The target is a bacterial TIGR03643 family protein, with the sequence MVEKKNLKEFEISEIIEMALSDHVSFSQIESQYGLSDKQVKQLMRENLKPSSYKNWRTRVRKFGDRRQSYK
The parent sequence at the outset is a nanobody (VHH), numbered here sequentially along its chain: QVQLVESGGGSVQAGGSLRLSCAASGSISSIKSMAWFRQAPGKGREGVAVISSSTYYADAVKGRFTISQDNAKNTLYLQMNSLKPEDTAMYYCAAAKHPVLRRGFGNPDLYYYWGQGTQVTVSS
All structures and binding effects reported below are computed, and however plausible they look, none has been measured.

Trial 1 combines three replacements: K to I at position 32, L to E at position 101 and Y to W at position 112. In the parent sequence, K32 in CDR1 forms a salt bridge with target E9. In CDR3, L101 packs against S13, E14 and E17 and its backbone hydrogen-bonds to E17, while Y112 lies against L48, K49 and P50. Predicted consequence of K32I, L101E and Y112W: greatly weakened binding. The model finds no reliable placement for the variant, so no new contacts can be read. A likely factor is charge, since the variant loses a positive group near E9 and gains a negative one near E14 and E17.

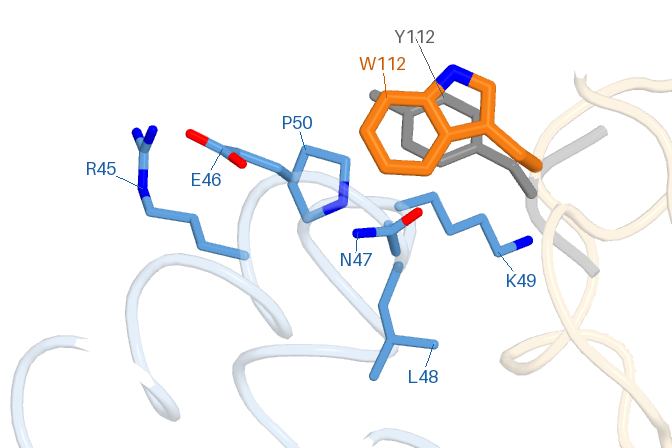
Close-up of Y112W with target residues R45, E46, N47, L48, K49 and P50 in blue, the old side chain in gray and the new one in orange. Each close-up shows one of several predicted models, with close polar atoms joined by dashes; the discussion ignores those that don't recur across predictions.

Trial 2 replaces P with I at position 99 and Y with W at position 112. P99, in CDR3, packs on target E9, and its backbone hydrogen-bonds to S13; Y112 covers L48, K49 and P50. Binding is evaluated computationally for P99I with Y112W, which is predicted neither to help nor to hurt appreciably. I99 keeps both contacts of P99, and W112 extends to N47. L101 also reaches F10, and the backbone of G104 bonds to E17. These gains bring no clear predicted benefit, and the contacts do not show why. The parent sequence stays unchanged.

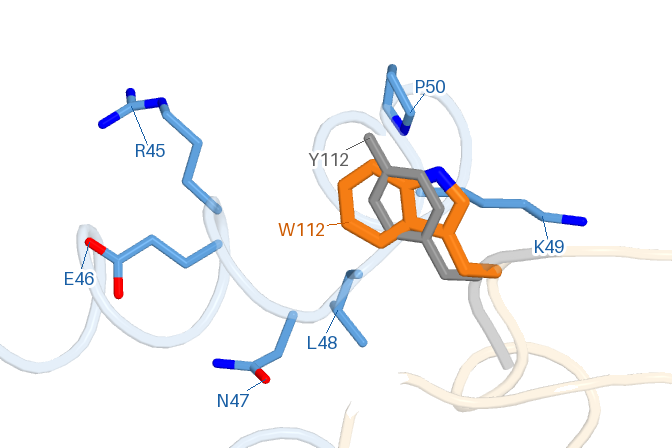
Close-up of Y112W beside target residues R45, E46, N47, L48, K49 and P50.

Trial 3 pairs P to K at position 99 with L to S at position 101. P99 touches E9 and holds S13 through its backbone, while L101 packs on S13, E14 and E17. With P99K and L101S, the binder is expected to bind less tightly. K99 retains both of the proline's contacts. S101 hydrogen-bonds to E17 through backbone and side chain but no longer packs on the helix. The lost hydrophobic bulk at position 101 probably costs more than the added polar bond returns, although the two replacements are not separated.

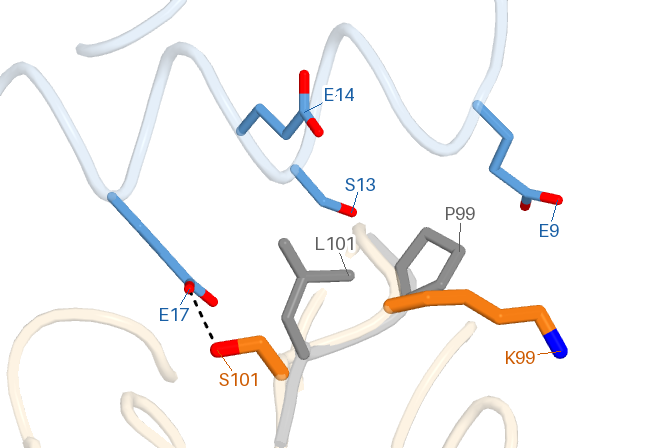
Close-up of L101S and P99K with target residues E9, S13, E14 and E17.

Trial 4 makes three CDR3 replacements: P to D at position 99, G to M at position 104 and Y to W at position 112. P99 contacts E9 and S13, G104 only grazes E17, and Y112 packs on L48, K49 and P50. The P99D, G104M, Y112W variant is predicted to gain affinity for the target, and it becomes the parent sequence. D99 gives up the packing on E9 but keeps its backbone bond to S13. M104 now packs on E17 and L20, and W112 spans E46 through P50. The larger nonpolar surface at 104 and 112 is a reasonable explanation, though the share of each replacement is unknown.

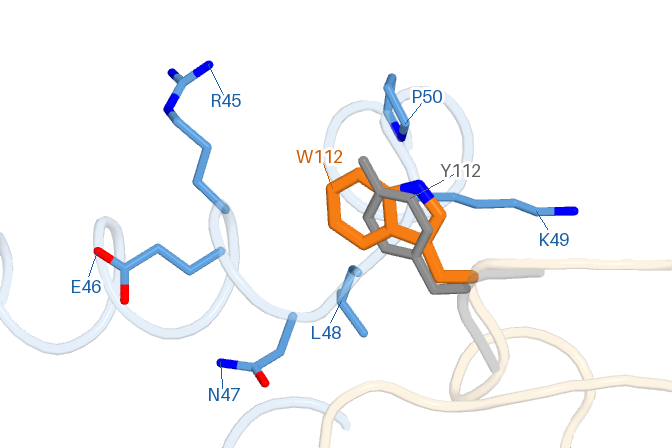
Close-up of Y112W with target residues R45, E46, N47, L48, K49 and P50.

Trial 5 introduces V to I at position 100, N to H at position 107 and P to I at position 108. None of the three CDR3 residues has a steady contact with the target. Predicted consequence of V100I, N107H and P108I: greatly weakened binding. I100 only brushes S13 and E17, H107 and I108 remain clear of the target, and W112 loses its packing on P50. Because the replaced residues hardly meet the target, the damage may come through the shape of the loop, with proline's rigidity at 108 one candidate.

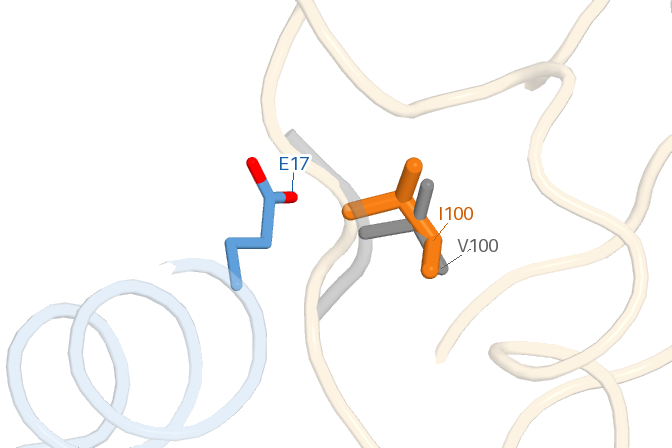
Close-up of V100I with target residue E17.

Trial 6 replaces H with S at position 98 and W with D at position 112. H98 packs on S13 and I16, and W112 covers the target stretch from E46 to P50. Binding is modelled for H98S with W112D, which is predicted to hurt it severely. No trustworthy interface emerges. The pair removes two aromatic side chains from the contact surface, and the loss of that broad packing is the probable cause.

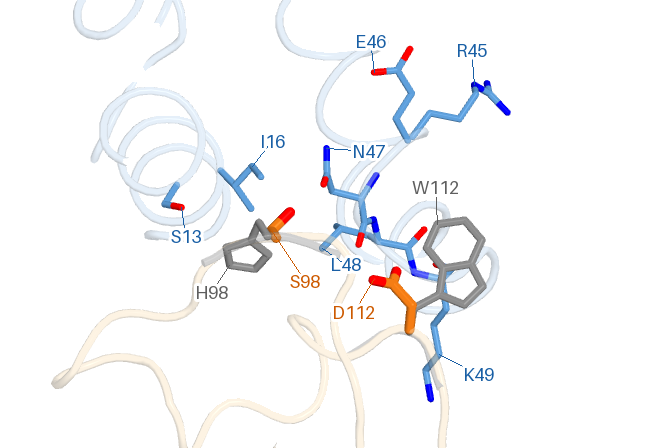
Close-up of W112D and H98S, laid onto the earlier design's pose, with target residues S13, I16, R45, E46, N47, L48 and K49.

Trial 7 brings R to E at position 103, L to F at position 110 and Y to F at position 111. R103 lightly touches E17 and S21, L110 packs on L20, and Y111 skims K49. With R103E, L110F and Y111F, the binder is expected to bind far less tightly. The modelled complex gives no dependable position for the new side chains. One plausible contributor is repulsion between E103 and the acidic E17, but the effects of the two phenylalanines cannot be separated from it.

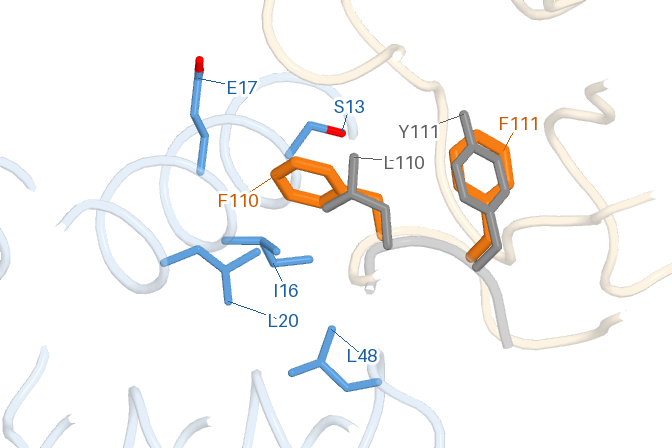
Close-up of L110F and Y111F with target residues S13, I16, E17, L20 and L48.

Trial 8 consists of H to L at position 98, V to I at position 100 and M to L at position 104. H98 packs on S13 and I16, V100 makes no steady contact, and M104 packs on E17 and L20. The H98L, V100I, M104L variant is predicted to lose a great deal of affinity for the target. The interface is not resolved with any confidence. All three newcomers are nonpolar, so greasiness alone evidently does not satisfy this surface; side-chain shape may matter, but the contacts cannot show it.

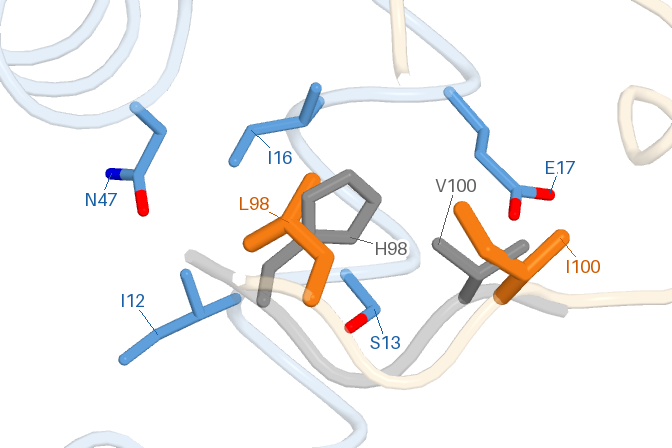
Close-up of H98L and V100I with target residues I12, S13, I16, E17 and N47.

Trial 9 changes K to R at position 32, D to S at position 99 and W to M at position 112. K32 forms the salt bridge with E9, D99 bonds to S13 through its backbone, and W112 packs on E46 through P50. Predicted consequence of K32R, D99S and W112M: weakened binding. R32 merely grazes E9, S99 keeps the backbone bond, and M112 covers only N47, L48 and K49. K97 gains a hydrogen bond to the backbone of E46. That gain probably does not offset the weakened salt bridge and the smaller, non-aromatic surface at 112.

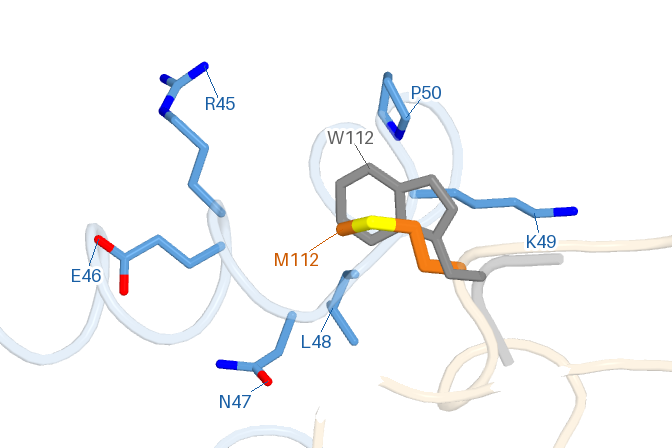
Close-up of W112M with target residues R45, E46, N47, L48, K49 and P50.

Trial 10 applies D to P at position 109, L to F at position 110 and Y to A at position 111. D109 hydrogen-bonds to S52 and packs on it, L110 sits against L20, and Y111 slightly touches K49. Binding is evaluated in the model for D109P, L110F and Y111A, which is predicted to hurt it badly. No credible placement results. Proline cannot reproduce aspartate's side-chain hydrogen bond, a likely part of the loss, but the three changes remain entangled.

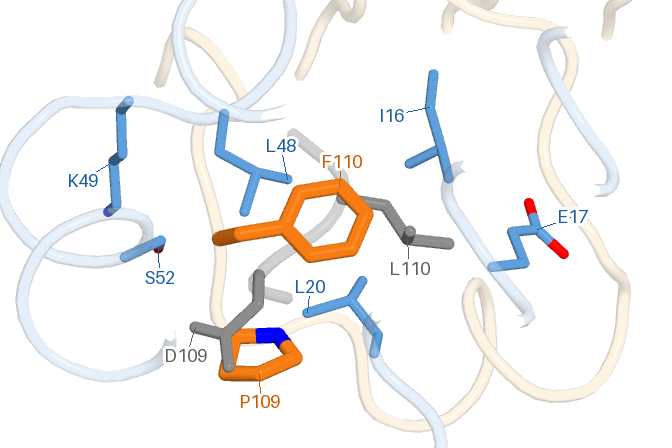
Close-up of L110F and D109P, laid onto the earlier design's pose, with target residues I16, E17, L20, L48, K49 and S52.

Trial 11 replaces K with R at position 97 and D with G at position 99. K97 lightly touches E46 and N47, and D99 holds S13 through its backbone. With K97R and D99G, the binder is expected to bind more tightly, and both replacements enter the parent sequence. R97 makes the same light contacts, G99 retains the backbone bond, and the neighboring H98 now also packs on N47. That added packing may explain the gain, though neither replacement can be credited alone.

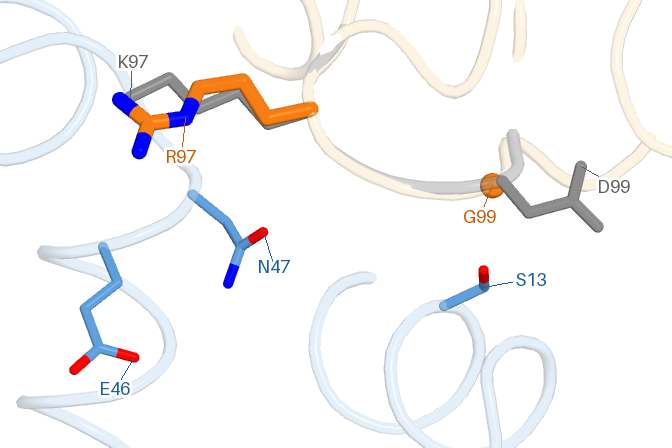
Close-up of D99G and K97R with target residues S13, E46 and N47.

Trial 12 combines V to L at position 100 with M to A at position 104. V100 just reaches S13 and E17, whereas M104 packs on E17 and L20. The V100L, M104A variant is predicted to lose much of its affinity for the target. Its binding mode is not confidently defined. Alanine is too short to replace methionine's packing, which probably contributes, with an unknown share from L100.

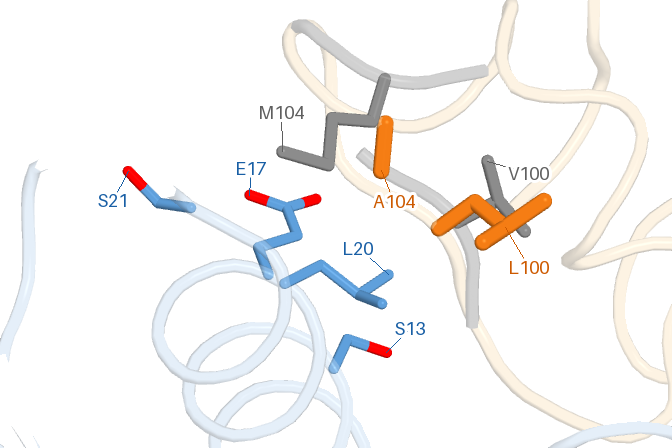
Close-up of M104A and V100L with target residues S13, E17, L20 and S21.

Trial 13 tests G to D at position 99, V to I at position 100 and P to I at position 108. G99 bonds to S13 through its backbone, V100 barely meets S13 and E17, and P108 is free of the target. Predicted consequence of G99D, V100I and P108I: greatly weakened binding. D99 preserves the backbone bond, but I100 loses its light touches and H98 no longer packs on N47. These small losses do not fully explain so large a drop; a disturbed loop shape is possible.

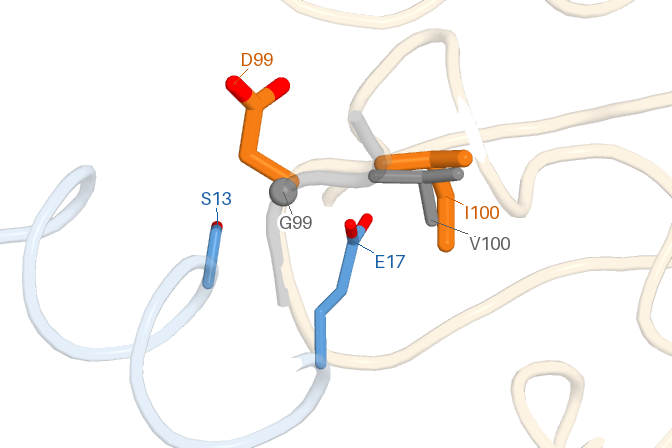
Close-up of G99D and V100I with target residues S13 and E17.

Trial 14 joins G to D at position 99 with N to H at position 107. G99 makes its backbone bond to S13, and N107 has no steady contact. Binding is computed for G99D with N107H, which is predicted to hurt it. D99 still holds S13 and H107 still touches nothing, but H98 again loses N47. That lost packing is the only visible clue to the result.

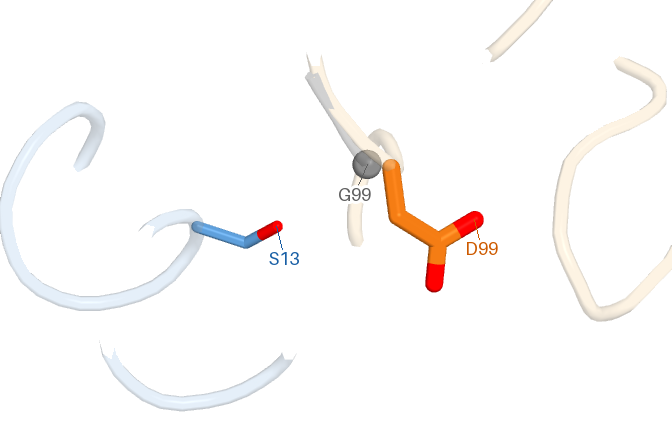
Close-up of G99D with target residue S13.

Trial 15 replaces H with F at position 98 and R with S at position 103. H98 packs on I16 and N47, and R103 grazes E17 and M18. With H98F and R103S, the binder is expected to bind more tightly, and the pair is carried forward in the parent sequence. F98 keeps the contacts with I16 and N47, and S103 hydrogen-bonds to E17. M104 shifts its packing from L20 to I16, D109 exchanges its side-chain bond to S52 for a backbone one, and L101 loses its backbone bond to E17. Phenylalanine's more hydrophobic ring probably suits I16 better.

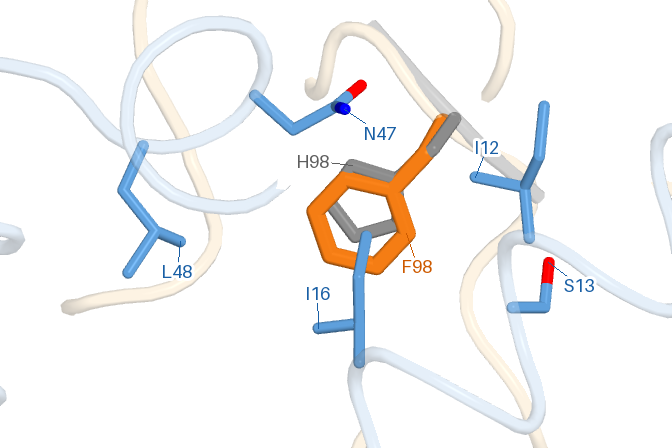
Close-up of H98F with target residues I12, S13, I16, N47 and L48.

Trial 16 introduces R to N at position 97, M to Q at position 104 and D to L at position 109. R97 lightly touches E46 and N47, M104 packs on I16 and E17, and D109 packs on S52 and bonds to it through its backbone. The R97N, M104Q, D109L variant is predicted to lose affinity for the target. N97 makes no steady contact. Q104 packs on E17 and L20 and gains a backbone bond to E17, while L109 spreads over L20, S52 and N55. With so many contacts gained, the interface does not explain the decline.

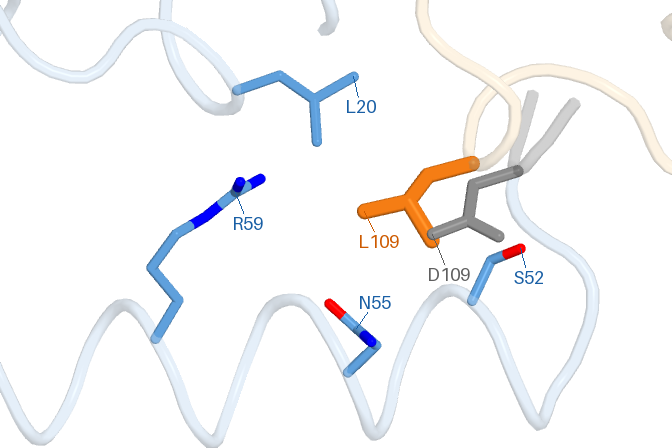
Close-up of D109L with target residues L20, S52, N55 and R59.

Trial 17 pairs F to Y at position 98 with L to H at position 110. F98 packs on I16 and N47, and L110 on L20. Predicted consequence of F98Y and L110H: greatly weakened binding. Y98 keeps its partners and adds L48, but H110 barely reaches L20, and D109 no longer packs on S52. Placing a more polar side chain against L20 is a plausible source of the loss.

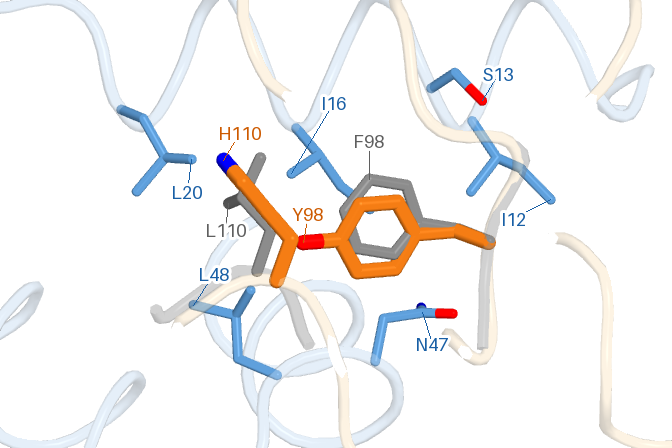
Close-up of F98Y and L110H with target residues I12, S13, I16, L20, N47 and L48.

Trial 18 comprises G to I at position 99, L to R at position 101 and L to T at position 110. G99 bonds to S13 through its backbone, L101 packs on F10, S13 and E17, and L110 packs on L20. Binding is evaluated by modelling for G99I, L101R and L110T, which is predicted neither to help nor to hurt noticeably. I99 adds packing on E9, R101 forms a salt bridge with E17, and R97 and D109 gain hydrogen bonds to the backbone of E46 and to S52. T110 loses L20. The new charge pairing may compensate for that loss, and the parent sequence stands.

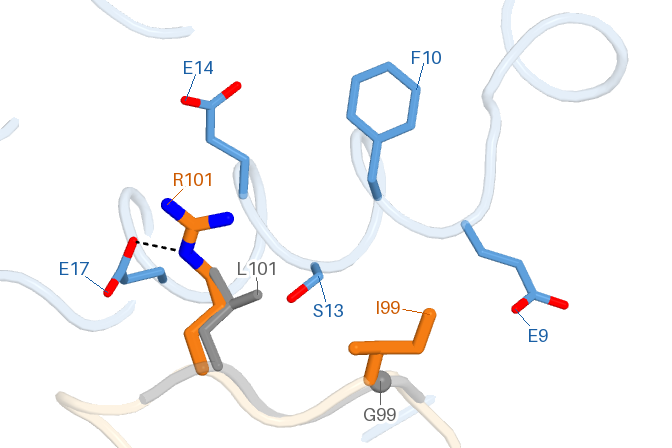
Close-up of L101R and G99I with target residues E9, F10, S13, E14 and E17.

The best design overall is therefore the parent sequence formed in trial 15, predicted to bind far better than the starting nanobody: QVQLVESGGGSVQAGGSLRLSCAASGSISSIKSMAWFRQAPGKGREGVAVISSSTYYADAVKGRFTISQDNAKNTLYLQMNSLKPEDTAMYYCAAARFGVLRSMFGNPDLYWYWGQGTQVTVSS

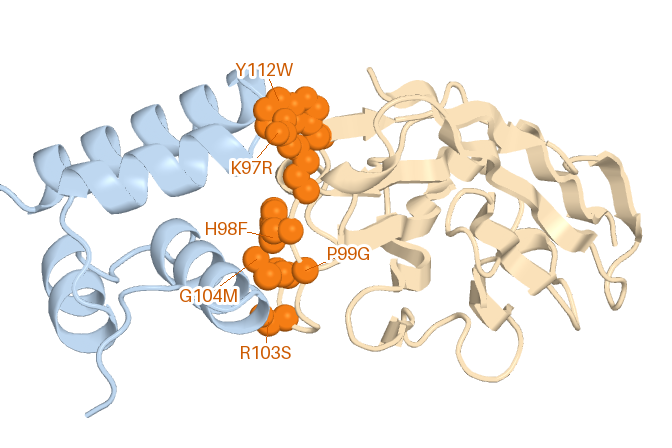
The whole final complex, with the target in pale blue, the binder in pale orange and the side chains that differ from the start as orange spheres.

Taken together, the predictions favor a binder that lays a largely nonpolar CDR3 along the target's helices and supports it with a few well-placed polar contacts. Position 112 favors a broad aromatic side chain over N47 to P50; aspartate and methionine both appear in weaker variants. Position 98 favors phenylalanine against I16 and N47, while serine, leucine and tyrosine all accompany large losses. Position 104 favors methionine, and position 110 favors leucine against L20, though threonine is tolerated in one combination. At position 101, leucine's packing serves well and arginine can pair with E17, whereas serine and glutamate coincide with losses. The acidic target residues E9, E14 and E17 make added negative charge near them a risk, and K32 is best kept for E9. Position 103 does well with a small polar serine beside E17. Position 99 holds S13 through its backbone whatever its side chain, with glycine present in the best design. D109 is best left in place near S52. V100 and P108 hardly touch the target, yet their replacements recur in much weaker variants, so they too are better left alone. Most of these replacements were made in combination, so each preference is a guide and not an isolated effect.